# Designing a nanobody against a rhodanese domain-containing protein

The target is a rhodanese domain-containing protein from Candidatus Kaiserbacteria bacterium.

Target sequence: MFGFSLSPKEVSVKEAFEKIGADGHILLDVRTPGEVREVCVAGSKNISLELLENALEDLRGYTSIHVLCRSGSRSAYATQILHSNGITQAKNVAGGMIAWQQESLPTTRG

Starting nanobody, numbered sequentially along the chain: QVQLQESGGGLVQPGGSLRLSCAASGSFIRIKISGWYRQDPGKGRELVALITRNGIINYAGSVKGRFTISRDNAKNTVYLEMSSLKPEDTAVYYCNAYIRLRGKPLEQFWGQGTQVTVSS

Here is the predicted structure of the unmutated complex.
């Protein structure tokens, strides 16, 4: 895990928000569709954890990927899956939706 | 210094179409996220659609398949193509944008609102 997968590199929710809309960048929400329908990050794309491996080829095209879930746990695992599949640019969003909402950053419903 | 100017609202019959525009004025601005909210009297604003500078789009479920959001980065303008309009789409529509001015933090801006009325 260390060295090969890297510990999931993390970004803050503020850094993730600043990156939204940048060329080659995607903010990936790996929560369930139900969770996203209730609240999600404005400008994020939902690909739930169970569908993540189906999207690997689409994700390879992004030069920057930030991965988000509710608390950071599922997204850390998702980041490891991405790293194991050669998508080493992926970074975990520390604190997930909880931190996002604590910082009053933009949300929407999915 | 930054102003969002909406246009394109009006009265339309059910099943009709309208195109809303929102132009951001100002020098040296960079729009990161922009979109549309709507508000019924006595209620809060609800999201309709938003789009990021690089094309990631979110729609409210009630408008998916009927509304299309797009942007023109050269003109700093966001558009909402509304089709198959229903009476429940009647609301004031507000442009919203998160904009970076040169040398400043990202800030949120709102337009003045434009009325859309769908009725016989």
């Amino acid at each position: 895990m260390f060295g090969f997968s890297l510990s999931p590199k993390e970004v803050s929710v503020k850094e993730a928000f600043e990156k939204i809309g940048a060329d080659g960048h995607i903010l990936l929400d790996v929560r369930t569709p139900g969770e996203v329908r209730e609240v999600c990050v404005a400008g994020s794309k939902n690909i739930s954890l169970e569908l993540l491996e189906n999207a690997l080829e689409d994700l390879r095209g992004y030069t920057s990927i930030h991965v988000l879930c509710r608390s950071g746990s599922r997204s850390a695992y998702a980041t490891q899956i991405l790293h194991s599949n050669g998508i080493t640019q992926a970074k975990n969003v520390a604190g997930g939706m909880i931190a996002w909402q604590q910082e009053s950053l933009p949300t929407t419903r999915g | 210094q930054v102003q969002l100017q909406e246009s394109g609202g009006g009265l339309v019959q059910p099943g009709g179409s309208l195109r809303l525009s929102c132009a951001a004025s100002g020098s040296f601005i960079r729009i990161k996220i922009s979109g549309w909210y709507r508000q019924d009297p006595g209620k809060g604003r609800e999201l309709v659609a938003l789009i990021t500078r690089n094309g990631i789009i979110n729609y409210a479920g009630s408008v998916k398949g009927r509304f299309t959001i797009s942007r023109d980065n050269a003109k700093n303008t966001v558009y909402l193509e509304m089709s198959s309009l229903k009476p429940e789409d009647t609301a004031v529509y507000y442009c919203n944008a998160y904009i970076r001015l040169r040398g400043k933090p990202l800030e949120q801006f709102w337009g003045q609102g434009t009325q859309v009325t769908v009725s016989s």

All structures and outcomes here are computed, not measured by experiment.

## CDR2 and position 98 of CDR3

Problem 1. Does N58K, in the binder's CDR2, weaken binding?

Solution. Yes, predicted binding falls sharply, so the starting design remains the running best. N58 hydrogen-bonds to the backbone of target G43 and S44, whereas the lysine variant has no reliable pose. A long, charged side chain probably cannot reproduce the bonds of a short amide.

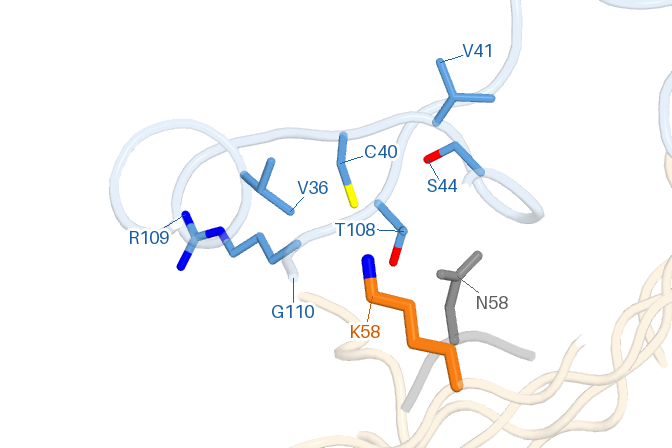
N58K near target V41, S44 and T108, with the old side chain in gray, the new one in orange and target residues in blue. These views use one predicted model apiece and draw its polar contacts as dashes; the discussion ignores those that don't recur across predictions.

Problem 2. Should we worry that Y98M, in CDR3, might wreck binding?

Solution. No, predicted binding is about the same, and Y98 stays. Tyrosine and methionine both rest against target F17 and P106, suggesting that this patch needs hydrophobic bulk more than an aromatic ring.

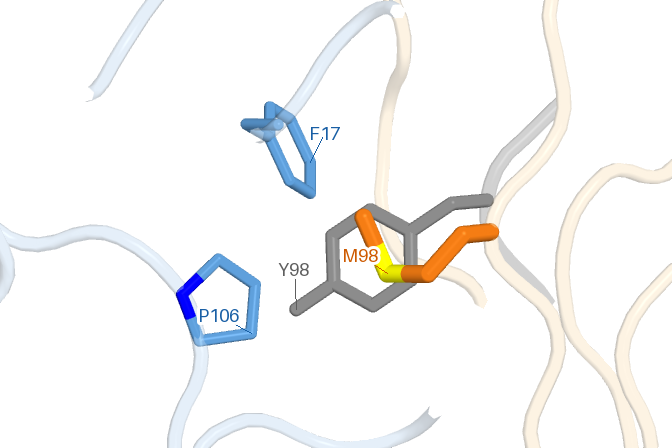
Y98M beside target F17 and P106.

Problem 3. Does N58L, in CDR2, push affinity up or down?

Solution. Down, and steeply, in the prediction. Leucine is close to asparagine in size but cannot hydrogen-bond through its side chain to target G43 and S44. No convincing complex forms, which suggests that the polar amide matters.

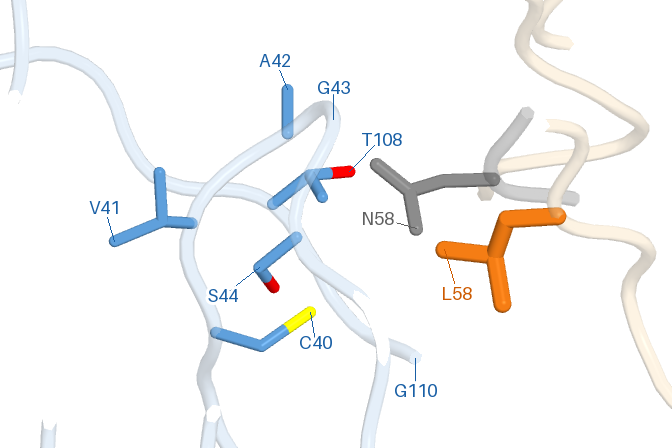
N58L near target A42, G43 and S44.

Problem 4. Does R53S, in CDR2, weaken binding?

Solution. No, modelled binding looks unaffected, and R53 stays. Arginine lies against target G21, while serine hydrogen-bonds to that residue's backbone. The trade appears even, so the positive charge seems dispensable.

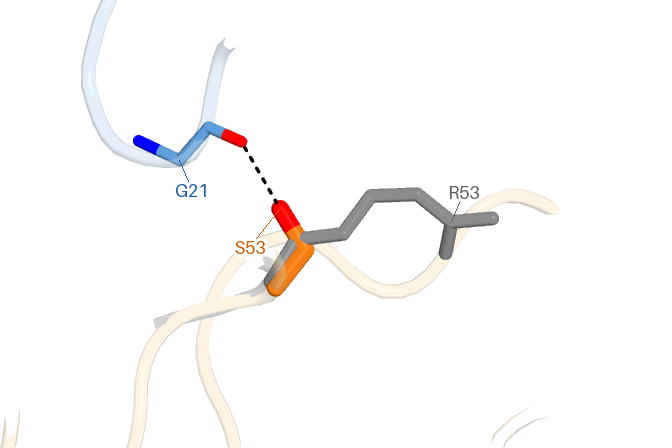
R53S beside target G21.

Problem 5. Is there reason to fear that N54E, in CDR2, harms binding?

Solution. Yes, binding is predicted to worsen greatly. N54 nestles against target G21 and A22, shares a main-chain hydrogen bond with G21, and bonds to the backbone of A22 and H25. With glutamate, the pose becomes uncertain. It is longer, negatively charged and unable to donate a side-chain hydrogen bond, any of which could upset this fit.

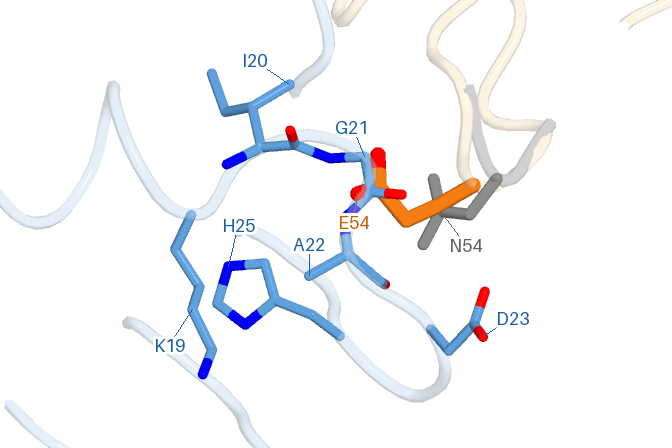
N54E overlaid on the earlier design's pose, near target G21, A22, D23 and H25.

Problem 6. Which way does I56Y, in CDR2, move affinity?

Solution. Far down, by the prediction. I56 only grazes target G43, S44 and K45, yet the tyrosine variant cannot be placed with confidence. Such light contacts do not explain the loss, though the ring may fit poorly here.

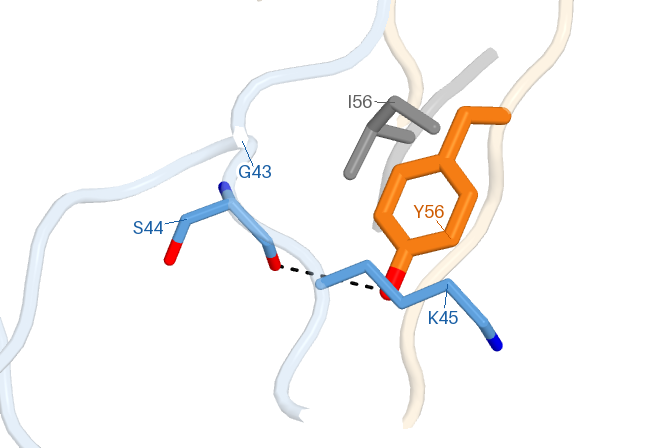
I56Y near target G43, S44 and K45.

## Position 33 of CDR1 and the flanks of CDR2

Problem 7. Does I33V, in CDR1, weaken binding?

Solution. Yes, the predicted loss is large. I33 makes a hydrophobic contact with target I20, and the valine variant finds no dependable pose. Valine is just a carbon shorter, so the contact may need isoleucine's full reach.

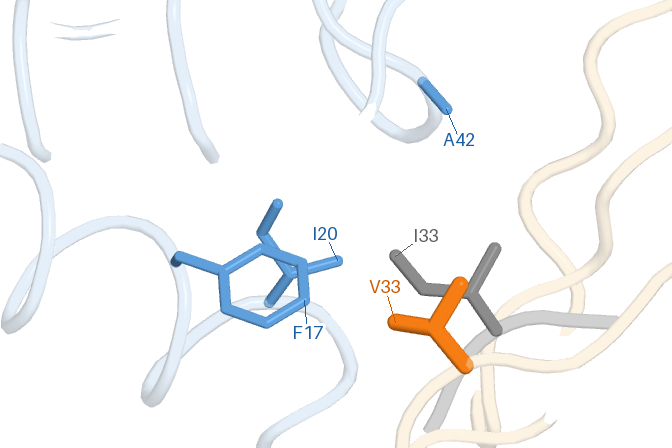
I33V near target F17, I20 and A42.

Problem 8. Should we worry about N58Y, in CDR2?

Solution. Yes, binding is predicted to be far worse. The bonds from N58 to the backbone of target G43 and S44 give way to an uncertain pose. Tyrosine can hydrogen-bond, but only at the far end of a large ring. Taken with lysine and leucine, this suggests that the site needs both short reach and polarity.

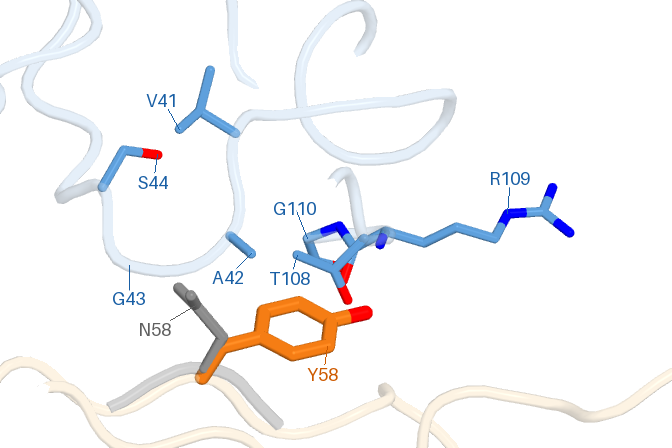
N58Y overlaid on the earlier design's pose, near target G43, S44 and T108.

Problem 9. Does I56L, in CDR2, raise or lower affinity?

Solution. It lowers predicted affinity sharply. The faint contacts of I56 with target G43, S44 and K45 again offer little explanation for the unreliable pose. Leucine matches isoleucine in size, so bulk alone is not the cause. Both leucine and tyrosine lack isoleucine's branch next to the backbone, which may support the local shape.

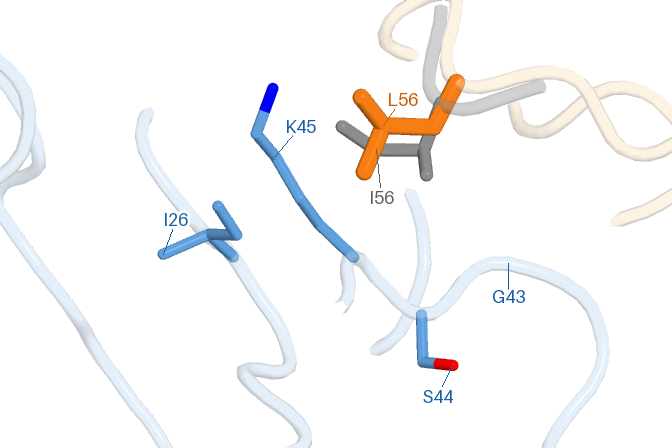
I56L near target I26, G43, S44 and K45.

Problem 10. Does L50Y, in CDR2, weaken binding?

Solution. Yes, greatly, according to the prediction. L50 sits against the small target residue A42, and tyrosine leaves no credible complex. Its larger, rigid ring probably crowds a spot that leucine already fills.

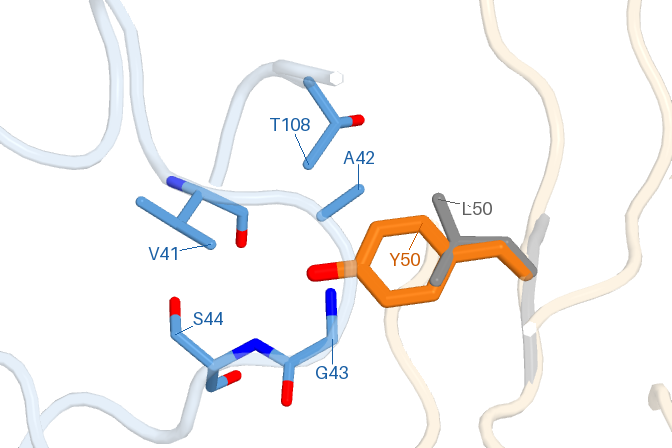
L50Y overlaid on the earlier design's pose, near target V41, A42 and G43.

## Contacts along target F17 to A22

Problem 11. Should we worry that L106M, in CDR3, might wreck binding?

Solution. No, it is predicted to enhance binding greatly, and L106M becomes the running best. Leucine touches target F17, while methionine keeps that contact and extends to E18. Its flexible, unbranched chain may settle more easily along this target helix.

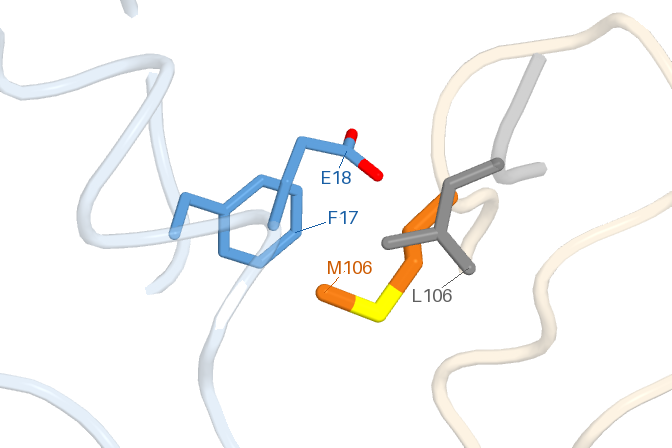
L106M beside target F17 and E18.

Problem 12. Does R53G, in CDR2, push affinity up or down?

Solution. Well down, in the prediction, so R53 stays. Arginine rests on target G21, which glycine hardly reaches. Since serine is tolerated in the starting design, lost charge is an unlikely cause. Having no side chain at all may leave the loop too flexible or too loosely seated.

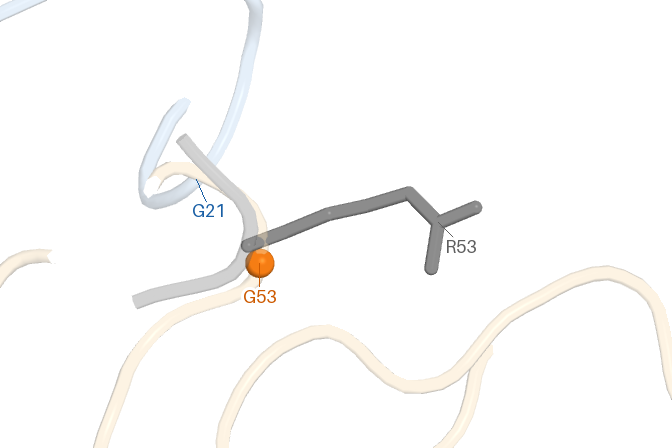
R53G beside target G21.

Problem 13. Does K32R, in CDR1, weaken binding?

Solution. No, it strengthens predicted binding, and the running best is now K32R/L106M. K32 bonds to the target backbone in the starting design, but after L106M it only brushes target E18, I20, G21 and A22. Arginine hydrogen-bonds to the backbone of E18 and I20 and lies against G21 and A22. Its broad, donor-rich tip probably suits the carbonyls at this helix's end. Binder M106 also gains a backbone hydrogen bond with target E18.

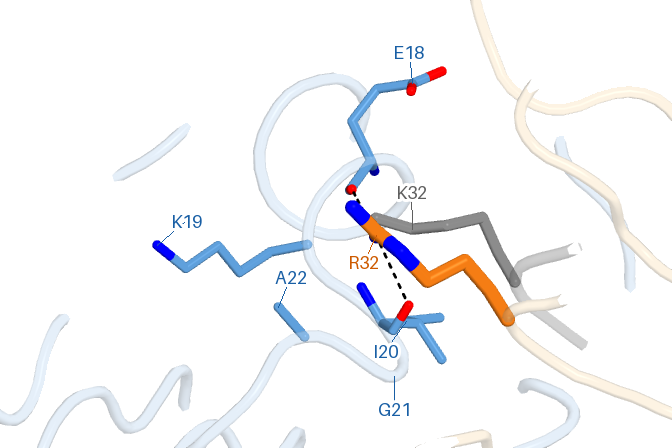
K32R beside target E18, I20, G21 and A22.

Problem 14. Is I33N, in CDR1, a cause for concern?

Solution. Yes, binding is predicted to worsen greatly. Asparagine puts a polar group where I33 meets the hydrophobic target I20, and no trustworthy pose results. Together with valine, it suggests a need for a nonpolar side chain of sufficient length.

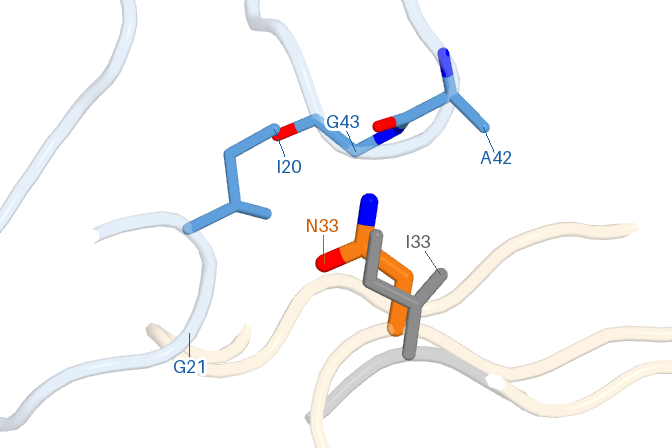
I33N overlaid on the earlier design's pose, near target I20, G21 and A42.

## The bases of the loops and the far end of CDR3

Problem 15. Which way does S34M, in CDR1, move affinity?

Solution. Up, by the prediction, making K32R/S34M/L106M the running best. Neither serine nor methionine touches the target consistently. Elsewhere, binder I33 and Y98 gain contact with target A42, while binder R53 and N54 stop pressing on target G21. The benefit is presumably indirect, with methionine shifting how neighbouring side chains sit.

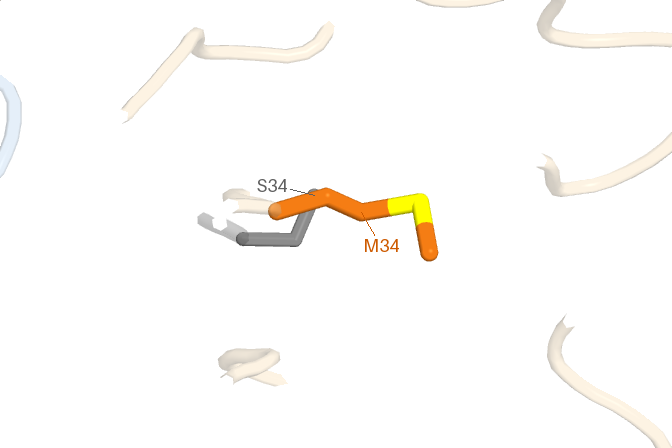
S34M, with no target residue close enough to be drawn.

Problem 16. Does P105V, in CDR3, weaken binding?

Solution. Yes, predicted binding is weaker, and P105 stays. Both residues merely skim target E18, so the contact changes lie elsewhere. Binder I33 loses target A42, and the framework's Y37 loses its hydrogen bond and packing with target T108. Binder L47 and N54 gain contact with T108 and G21 respectively, apparently too little to compensate. Proline's rigidity may help hold CDR3 in shape.

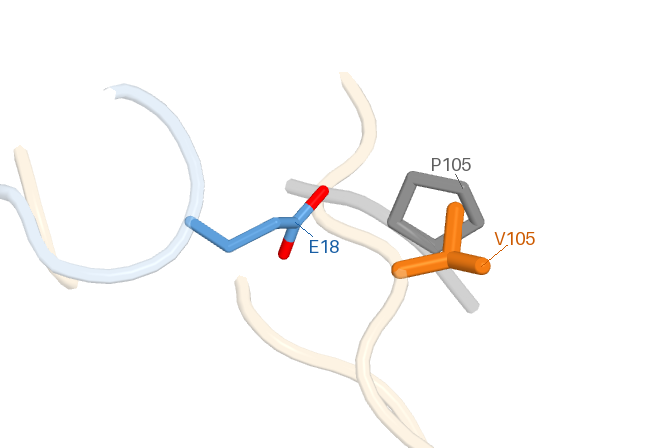
P105V near target E18.

Problem 17. Should we worry about M106L, which restores leucine in CDR3?

Solution. No, it seems to leave predicted binding alone, and M106 stays. Both residues contact target F17 and make a backbone hydrogen bond with E18. Binder R30 and R53 gain salt bridges to target D23, while binder Y37 loses its packing on target T108 and N54 its bond to the backbone of target A22. Methionine's earlier advantage thus seems to depend on context, fading once R32 and M34 are present.

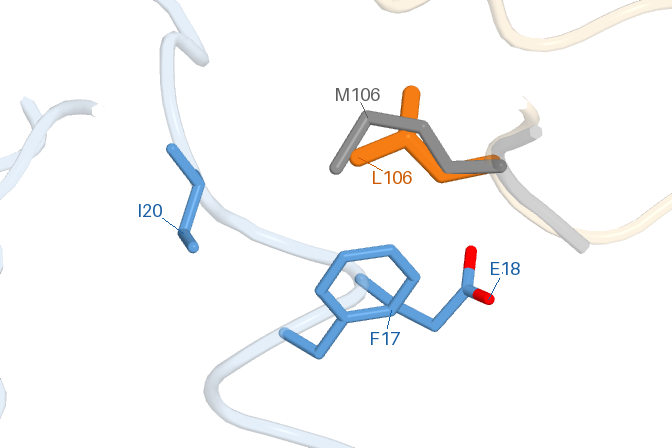
M106L beside target F17, E18 and I20.

Problem 18. Does T52Y, in CDR2, raise or lower affinity?

Solution. It lowers predicted affinity greatly. In the running best, T52 fits against target G21 and G43, but the tyrosine variant has no well-defined pose. Glycines let a partner approach their backbone closely, which probably leaves no room for a ring.

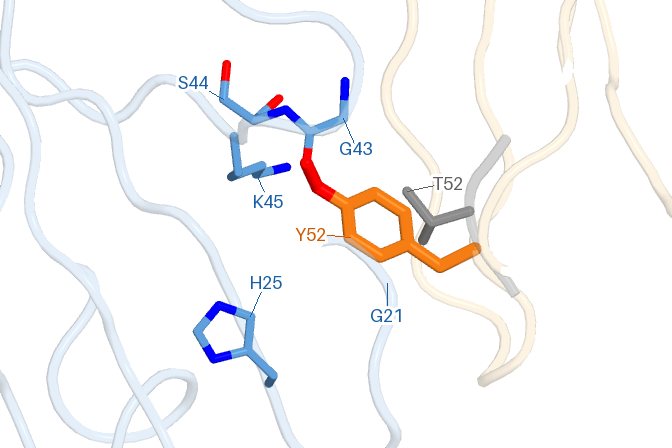
T52Y near target G21, H25 and G43.

## What this target wants from a binder

The best design overall carries K32R/S34M/L106M. It is predicted to bind far better than the starting nanobody, with a confidently modelled interface.

Final sequence: QVQLQESGGGLVQPGGSLRLSCAASGSFIRIRIMGWYRQDPGKGRELVALITRNGIINYAGSVKGRFTISRDNAKNTVYLEMSSLKPEDTAVYYCNAYIRLRGKPMEQFWGQGTQVTVSS

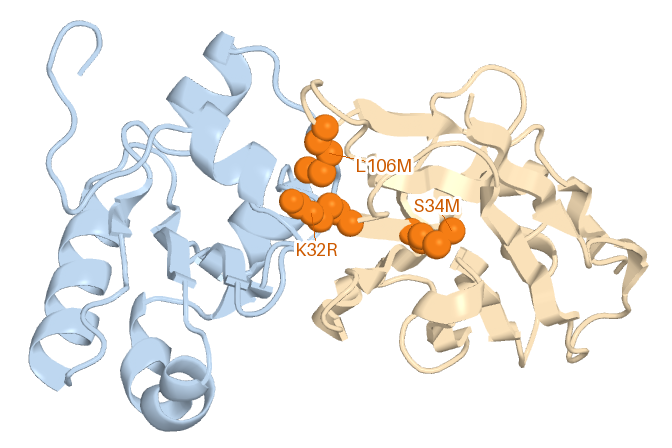
The final complex, with the target in pale blue, the binder in pale orange and the side chains changed from the start as orange spheres.

The predictions favor hydrogen bonds to the target's exposed backbone. Binder R32 serves target E18 and I20, N54 serves A22 and H25, and N58 serves G43 and S44. Arginine is preferred to lysine at 32, and asparagine beats every replacement tried at 54 and 58.

They also favor closely fitted packing, with binder I33 on target I20 and A42, L50 on A42, T52 on G21 and G43, and I56 on I26. The patch around target F17 is more forgiving, accepting tyrosine or methionine at binder position 98 and, in the final setting, methionine or leucine at 106. Methionine at 34 and proline at 105 seem to help indirectly. The salt bridge from binder R100 to target E18 and the hydrogen bond from binder Y37 to target T108 complete the modelled interface, though no trial mutates either.

The predictions argue against tyrosine at binder positions 50, 52, 56 and 58, glutamate at 54, lysine or leucine at 58, a shorter or polar residue at 33, glycine at 53 and valine at 105. Even conservative swaps such as I33V and I56L are predicted to be costly, so exact shape appears to matter as much as chemical class.